Interviewer: What surface does this binder cover? The target is coenzyme PQQ synthesis protein C from Coxiella burnetii: MKQKITNHFTSPTMMEPLVDTTSTADDFFEKLEKETIEIVMETPLIYQFDRLNDKQLQIFAQQFYYYGYHFPRFLGIIIWRSFDDKIRSSVASNLIDELGIISSENIDPEQSHINVFIQFAKAVGLNEADLKNSCPRDYTRETLNKIENLLVHAPFMEAMGCMSPGLENALSHYSYNIYKGLQNQHRFTEESLYHFKLHSVLDKEHGNNLKQSLLPHLKESKINRELLRKGALTAAKAQRDFFNGLQKDFSLL

The starting design is a 65-residue minibinder: MTREEAREKVAELMDEVFELANDFYDIYFYASPDEVTPEEKEEARQISKSYMAILKALLILLNAL

Predicted complex (target, then binder):
Amino acid sequence: MKQKITNHFTSPTMMEPLVDTTSTADDFFEKLEKETIEIVMETPLIYQFDRLNDKQLQIFAQQFYYYGYHFPRFLGIIIWRSFDDKIRSSVASNLIDELGIISSENIDPEQSHINVFIQFAKAVGLNEADLKNSCPRDYTRETLNKIENLLVHAPFMEAMGCMSPGLENALSHYSYNIYKGLQNQHRFTEESLYHFKLHSVLDKEHGNNLKQSLLPHLKESKINRELLRKGALTAAKAQRDFFNGLQKDFSLL
Amino acid sequence: MTREEAREKVAELMDEVFELANDFYDIYFYASPDEVTPEEKEEARQISKSYMAILKALLILLNAL
């Protein structure tokens, strides 16, 4: 498979009608999904987890912890802003999984995704205090601020694009590479890698559920397609910048 | 069967289910329209969704063992 890399974002602040309005909403979303995944998956670091040492993995764990810690808040913002029951239900189902809720009568916070992630942090020599007392680096703060600003302040469909396909679909794809890379180091237990293993499959279904809830809003609305695309591409670039920032940190070790 | 032996068997099942979930997702997401119909893609998505649910259930079981 040949790699075609096009710089679609040489002018990221310019909003011209590049949105295909002749395709179905499903075709539009699929093309946008692939584009957002491609932006994040271009970062070289995602393919290098098989050779990262403990110091590099500790930095990764400390910075990625902030994503996991704040992700339930991001889902909550969308639930608060939504007036569509299908969107609410789809986002709430993601939030239930993130918080370790099995049912209304079976809630296990130890199975929350942030607590599952702590098992990985322990495997690379960190404890929970090491994560909580760490400071977010500039690239971590910039990424989280961009995401939160979109979710809180952008028009709702742009905020939705940030969430899906921007965050959810890319997360599942890079989590797969992280999981396989770490597995190939042959020194981690499967339990220590469960965060990445789970996200590599469950977030694909979460992303598709969100897609299905969004399709009616995209069907005959050029404006909603433009907003969704804007949010999705902004979130993809923020995630790319996060991983590029990590890679620069790794070169200073 | 010891608890540790049961944990190992569950982990082996999780690996198999993980690969199946991804295999069917790849048909849904990446297969060309020349290879699969839209109906076959939707079937693959539903099968993948079922394996993802099984994977989640297996993790719950593993944590109980």

Designer: Its two helices cover a mostly helical surface, where target Y176, Y179, Y194, L198 and V201 lie among charged residues such as D97, K180, K197 and K204. All structures and binding effects here are predicted, not measured.

Interviewer: Quick sanity check on binder substitutions Y25->T + K49->E + L59->E: predicted gain, loss, or wash?

Designer: A large loss against the starting design, our incumbent, with no reliable placement on the target. Y25 lies against target K204, K49 grazes target E205, and L59 covers target Y194 and L198. Shrinking the ring and putting acids beside acidic and greasy surfaces could all contribute.

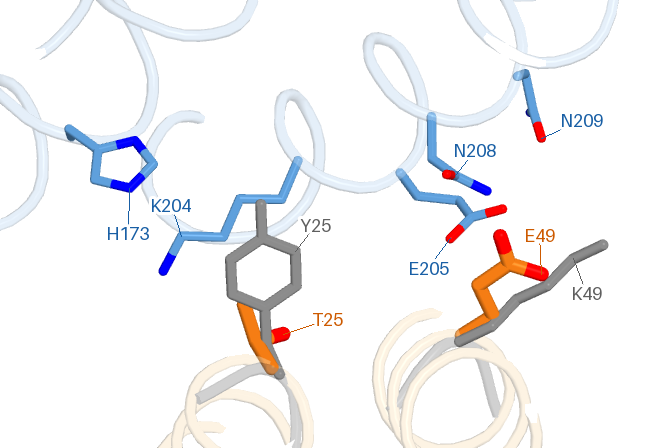
Y25->T and K49->E overlaid on the earlier pose near target K204 and E205, with old side chains gray, new ones orange and target residues blue. Each close-up shows one of several predicted models, with close polar atoms joined by dashes; the description keeps to bonds found in a majority of the models.

Interviewer: True or false: Y28->F + Y30->V + R45->L would boost predicted affinity.

Designer: False; it goes down, and the pose becomes uncertain. Valine cannot keep Y30's hydrogen bond to target H173, while Y28 and R45 both lose polar groups near target N208.

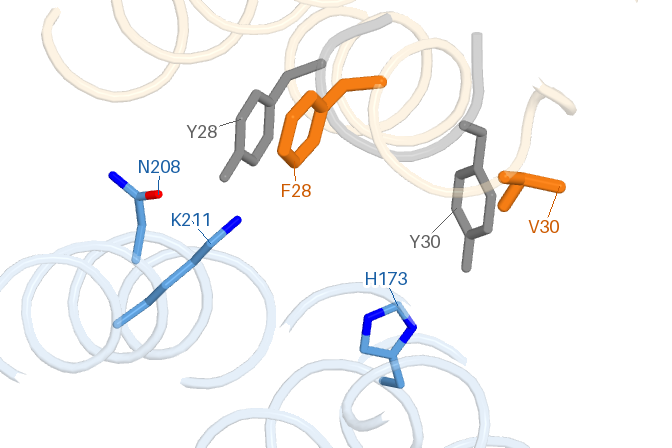
Y28->F and Y30->V near target H173, N208 and K211.

Interviewer: Is F18->N + E19->A neutral for predicted binding?

Designer: No, it's very detrimental, leaving no convincing complex. F18 nestles among target Y176, Y179, K197 and V201, a space asparagine probably cannot fill. Alanine also gives up E19's salt bridge to target K180.

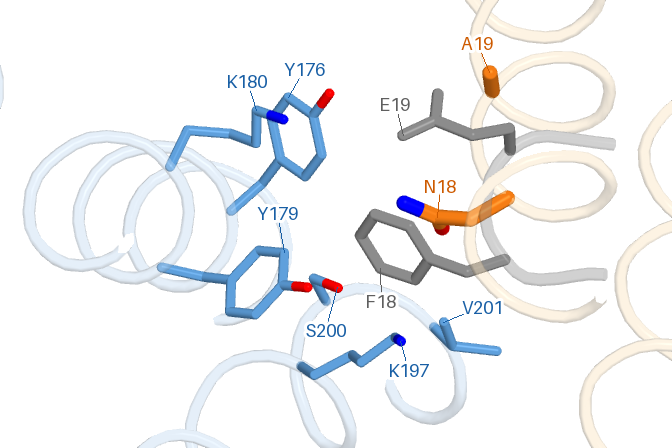
F18->N and E19->A near target Y176, Y179, K180 and K197.

Interviewer: Does N22->Y + R45->L + L55->R hurt modelled binding?

Designer: Yes, badly, and the binder finds no clear position. N22 hydrogen-bonds to target K204, R45 touches target N208, and L55 rests on target V201. Tyrosine may crowd the first site, and arginine may bury a charge at the last.

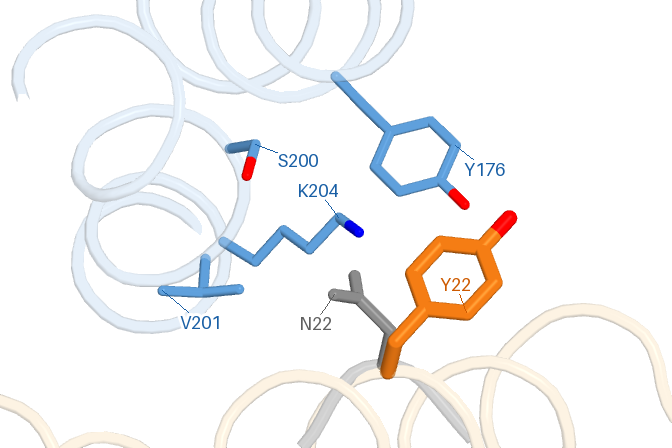
N22->Y overlaid on the earlier pose near target V201 and K204.

Interviewer: K49->E + K56->V + L59->E: predicted gain, loss, or wash?

Designer: A large loss, with no dependable pose. The acids at 49 and 59 return, and valine cannot form K56's salt bridge to target D97. The shared acids are suspects, but neither appears alone.

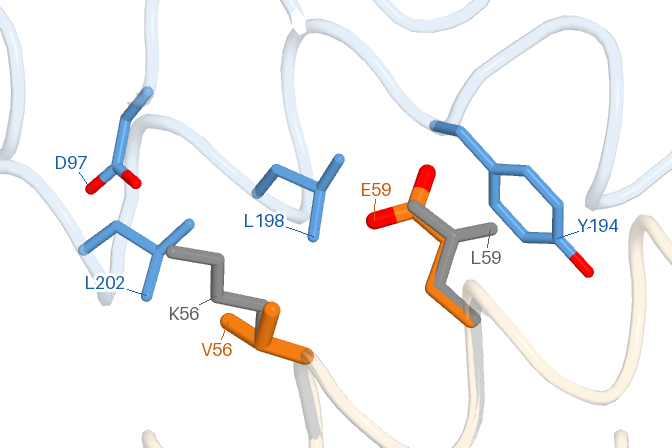
L59->E and K56->V overlaid on the earlier pose near target D97, Y194 and L198.

Interviewer: True or false: R45->L + K49->P would raise predicted affinity.

Designer: False; it drops sharply, and the placement is unresolved. Two positive charges disappear near target N208 and E205, and proline probably disrupts the binder's second helix.

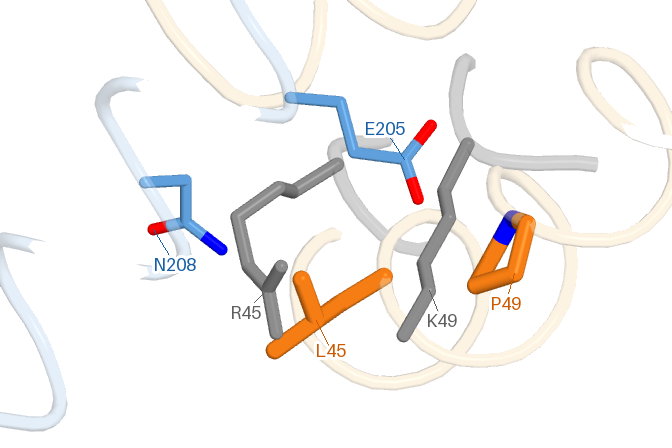
R45->L and K49->P near target E205 and N208.

Interviewer: Is F18->Y + F29->H + L55->F a neutral change in the predictions?

Designer: No, it's detrimental, and the docking is unsettled. Position 18 gains a hydroxyl, 55 grows bulkier beside target V201, and 29 turns more polar where it meets target E33, K34 and I37. Their effects cannot be separated.

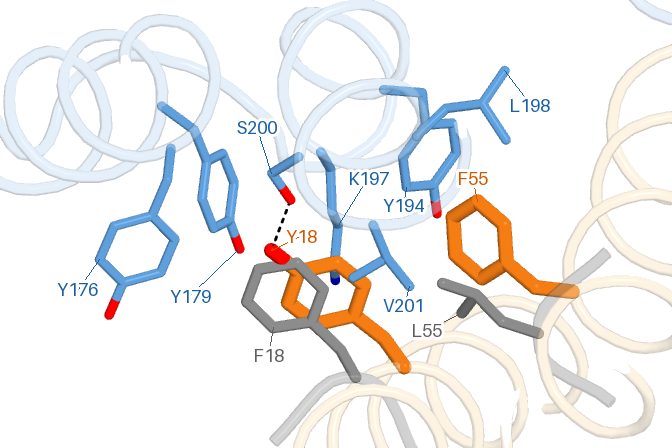
F18->Y and L55->F near target Y176, Y179, Y194 and V201.

Interviewer: Does Y25->F hurt predicted binding?

Designer: Yes, it hurts, and no trustworthy pose emerges. Only the hydroxyl goes, which suggests it matters. Yet Y25 simply leans on target K204 here, without a hydrogen bond, so the contacts don't explain the loss.

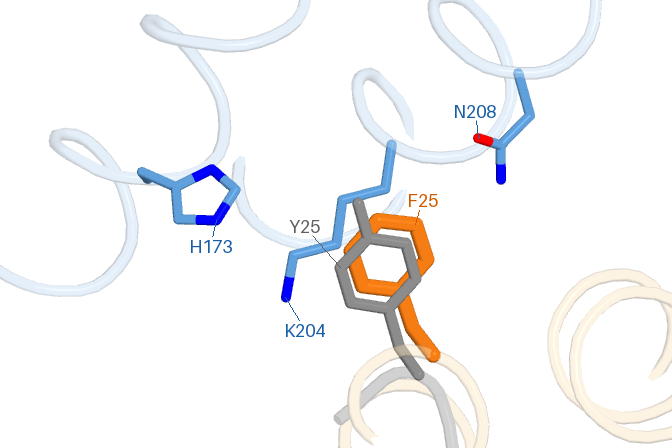
Y25->F near target H173, K204 and N208.

Interviewer: Quick check on F29->L: predicted gain, loss, or wash?

Designer: A large gain, making this the incumbent. The binder shifts, and position 29 leaves target E33, K34 and I37 to lie against target K204. Binder A11 meets target E190, and binder D15 hydrogen-bonds to target Y179 and Q183. Some contacts go, including K56's bridge to target D97. The smaller side chain may let the helices seat better.

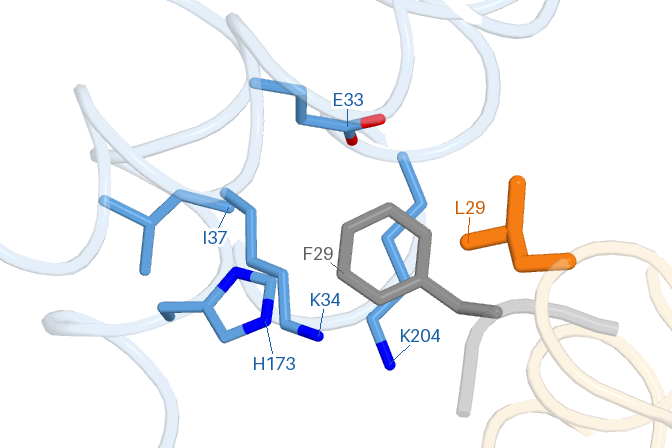
F29->L with target E33, K34, I37, H173 and K204.

Interviewer: True or false: E19->D + L29->N would improve predicted affinity.

Designer: False; it falls steeply. The shorter aspartate loses the bridge to target K180, and asparagine only brushes target K204, whose hydrocarbon stem presumably suits leucine better. Binder K56 regains target D97, and binder Y25 bonds to target K204's backbone, but these don't compensate.

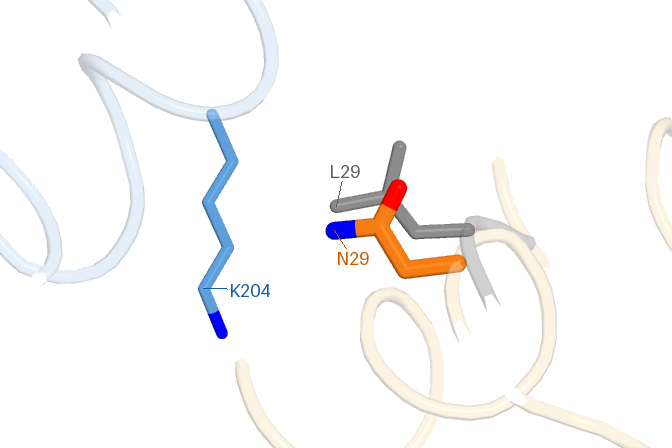
L29->N beside target K204.

Interviewer: Is Y25->R + N63->R neutral for modelled binding?

Designer: No, it's severely detrimental, with no settled arrangement. In the incumbent, Y25 lies across target K204 and E205 and hydrogen-bonds to the latter. Arginine removes that ring and brings positive charge near the lysine. N63 only skims target Q111 and E191, so its share is unclear.

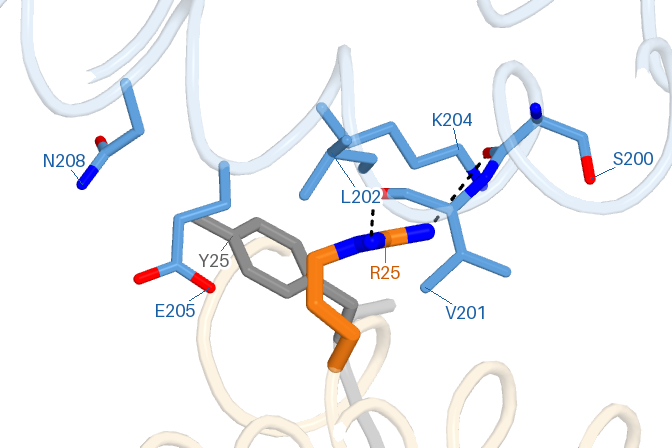
Y25->R near target K204, E205 and N208.

Interviewer: Does N22->E + K56->L hurt predicted binding?

Designer: Yes, heavily, and the pose is lost. N22 touches target V201 and hydrogen-bonds to target K204. Glutamate might pair with that lysine, but could be too buried beside the valine. Leucine meanwhile strips the charge from K56, which sits against target Q111.

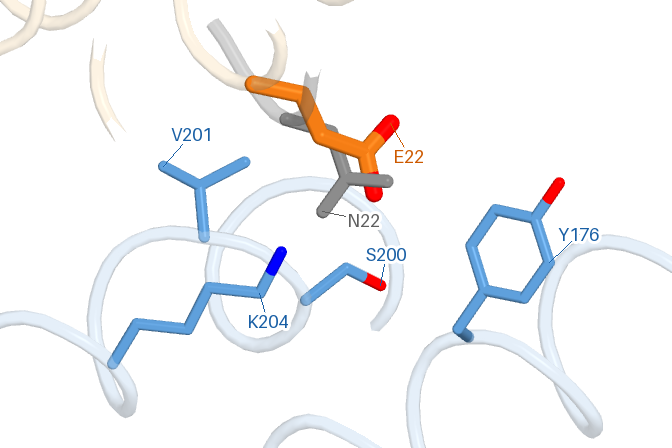
N22->E near target Y176, V201 and K204.

Interviewer: L29->A + L55->K: predicted gain, loss, or wash?

Designer: A large loss, without a credible docking. Alanine probably falls short of target K204. L55 now contacts target Y194 and K197, so lysine there would face a like charge.

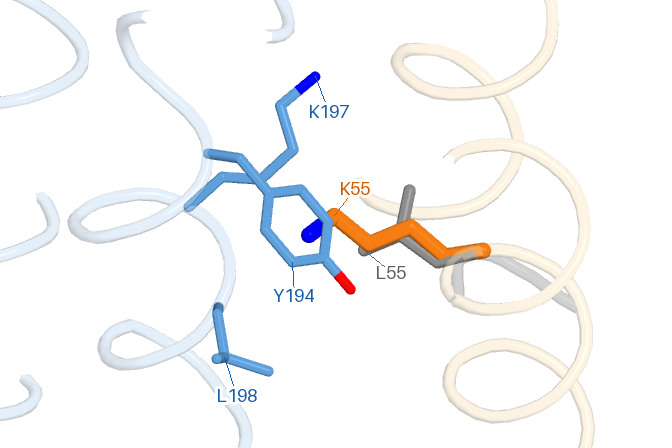
L55->K overlaid on the earlier pose near target Y194, K197 and L198.

Interviewer: True or false: E19->Y + L59->Y would boost predicted affinity.

Designer: True, it goes up, and both carry into the new incumbent. Y19 replaces the salt bridge to target K180 with a hydrogen bond, so an acid seems unnecessary there. Position 59 trades target E191 for Q111 while keeping Y194, surroundings that plausibly suit a ring with a polar tip. Binder M52 also reaches target L202, and K56 recovers target D97.

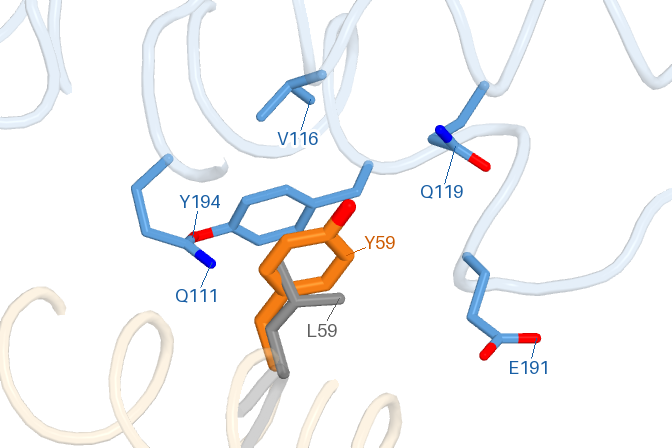
L59->Y among target Q111, V116, E191 and Y194.

Interviewer: Is F18->M + N22->Q + M52->I neutral in the predictions?

Designer: Yes, about neutral, so the incumbent stays. M18 keeps target Y179 and K197 but loses Y176, S200 and V201. Q22 picks up target Y176 while dropping the bond to K204, and I52 retains target V201 and L202. Binder L29 leaves target K204, but binder A21 and L55 add hydrophobic contacts, so gains may offset losses.

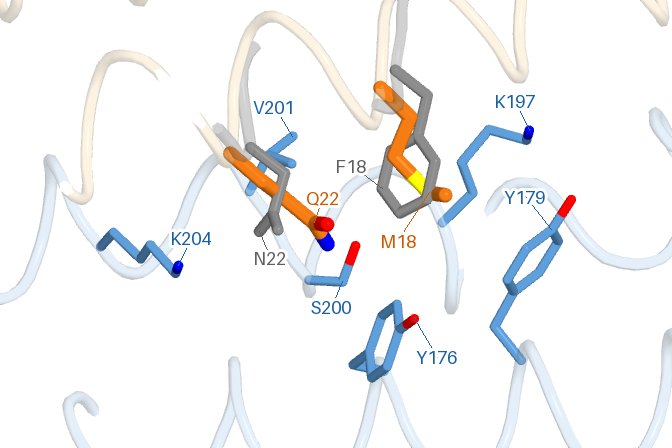
F18->M and N22->Q near target Y176, Y179, V201 and K204.

Interviewer: Does F18->W + M52->I + I60->K hurt predicted binding?

Designer: No, it helps, and all three are kept. Tryptophan holds phenylalanine's contacts with target Y176, Y179 and K197, and adds hydrogen bonds to target S200 and the K197 backbone. I52 preserves methionine's contacts. I60 hardly reaches target Q111, whereas K60 forms a salt bridge with target D108. The new polar bonds are a plausible cause, though no substitution is isolated.

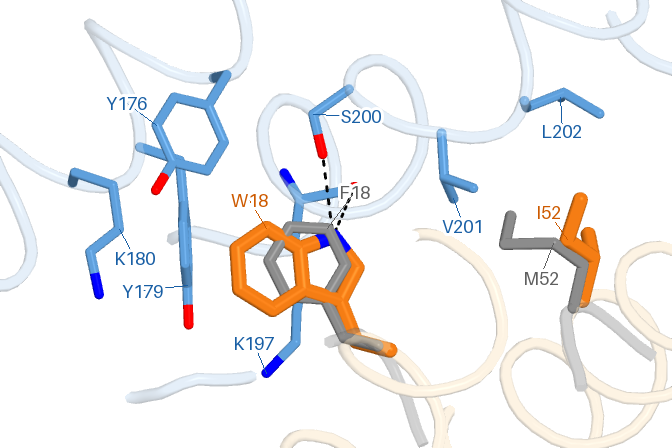
F18->W and M52->I near target Y176, Y179, K197, S200 and L202.

Interviewer: Which design is best overall?

Designer: That last one, carrying F18->W + E19->Y + F29->L + M52->I + L59->Y + I60->K. Its predicted binding is far better than the start's, with a confidently modelled interface: MTREEAREKVAELMDEVWYLANDFYDIYLYASPDEVTPEEKEEARQISKSYIAILKALYKLLNAL

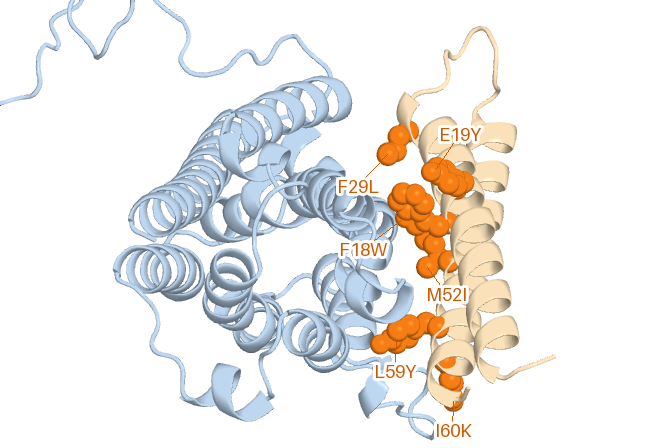
The final complex, with the target pale blue, the binder pale orange and the changed side chains as orange spheres.

Interviewer: So what does this target want from a binder?

Designer: The predictions favor a hydrophobic center with polar partners around it. On the first helix, that means a large ring at 18 against target Y176, Y179 and K197, a long hydrogen-bonding residue at 19 for target K180, and a neutral amide at 22 by target V201. Tyrosine at 25 and leucine at 29, both against target K204, have the cleanest support, from single substitutions.

On the second helix, they favor aliphatic residues at 52 and 55, covering target V201, L202 and Y194, and tyrosine at 59 by target Q111 and Y194. Positive charges at 45 and 49 pair with target E205, and those at 56 and 60 with target D97 and D108.

They disfavor charges at 55 or 59, small polar residues at 18 or 29, proline within a helix, and removing those positive charges, although these warnings all come from combined substitutions.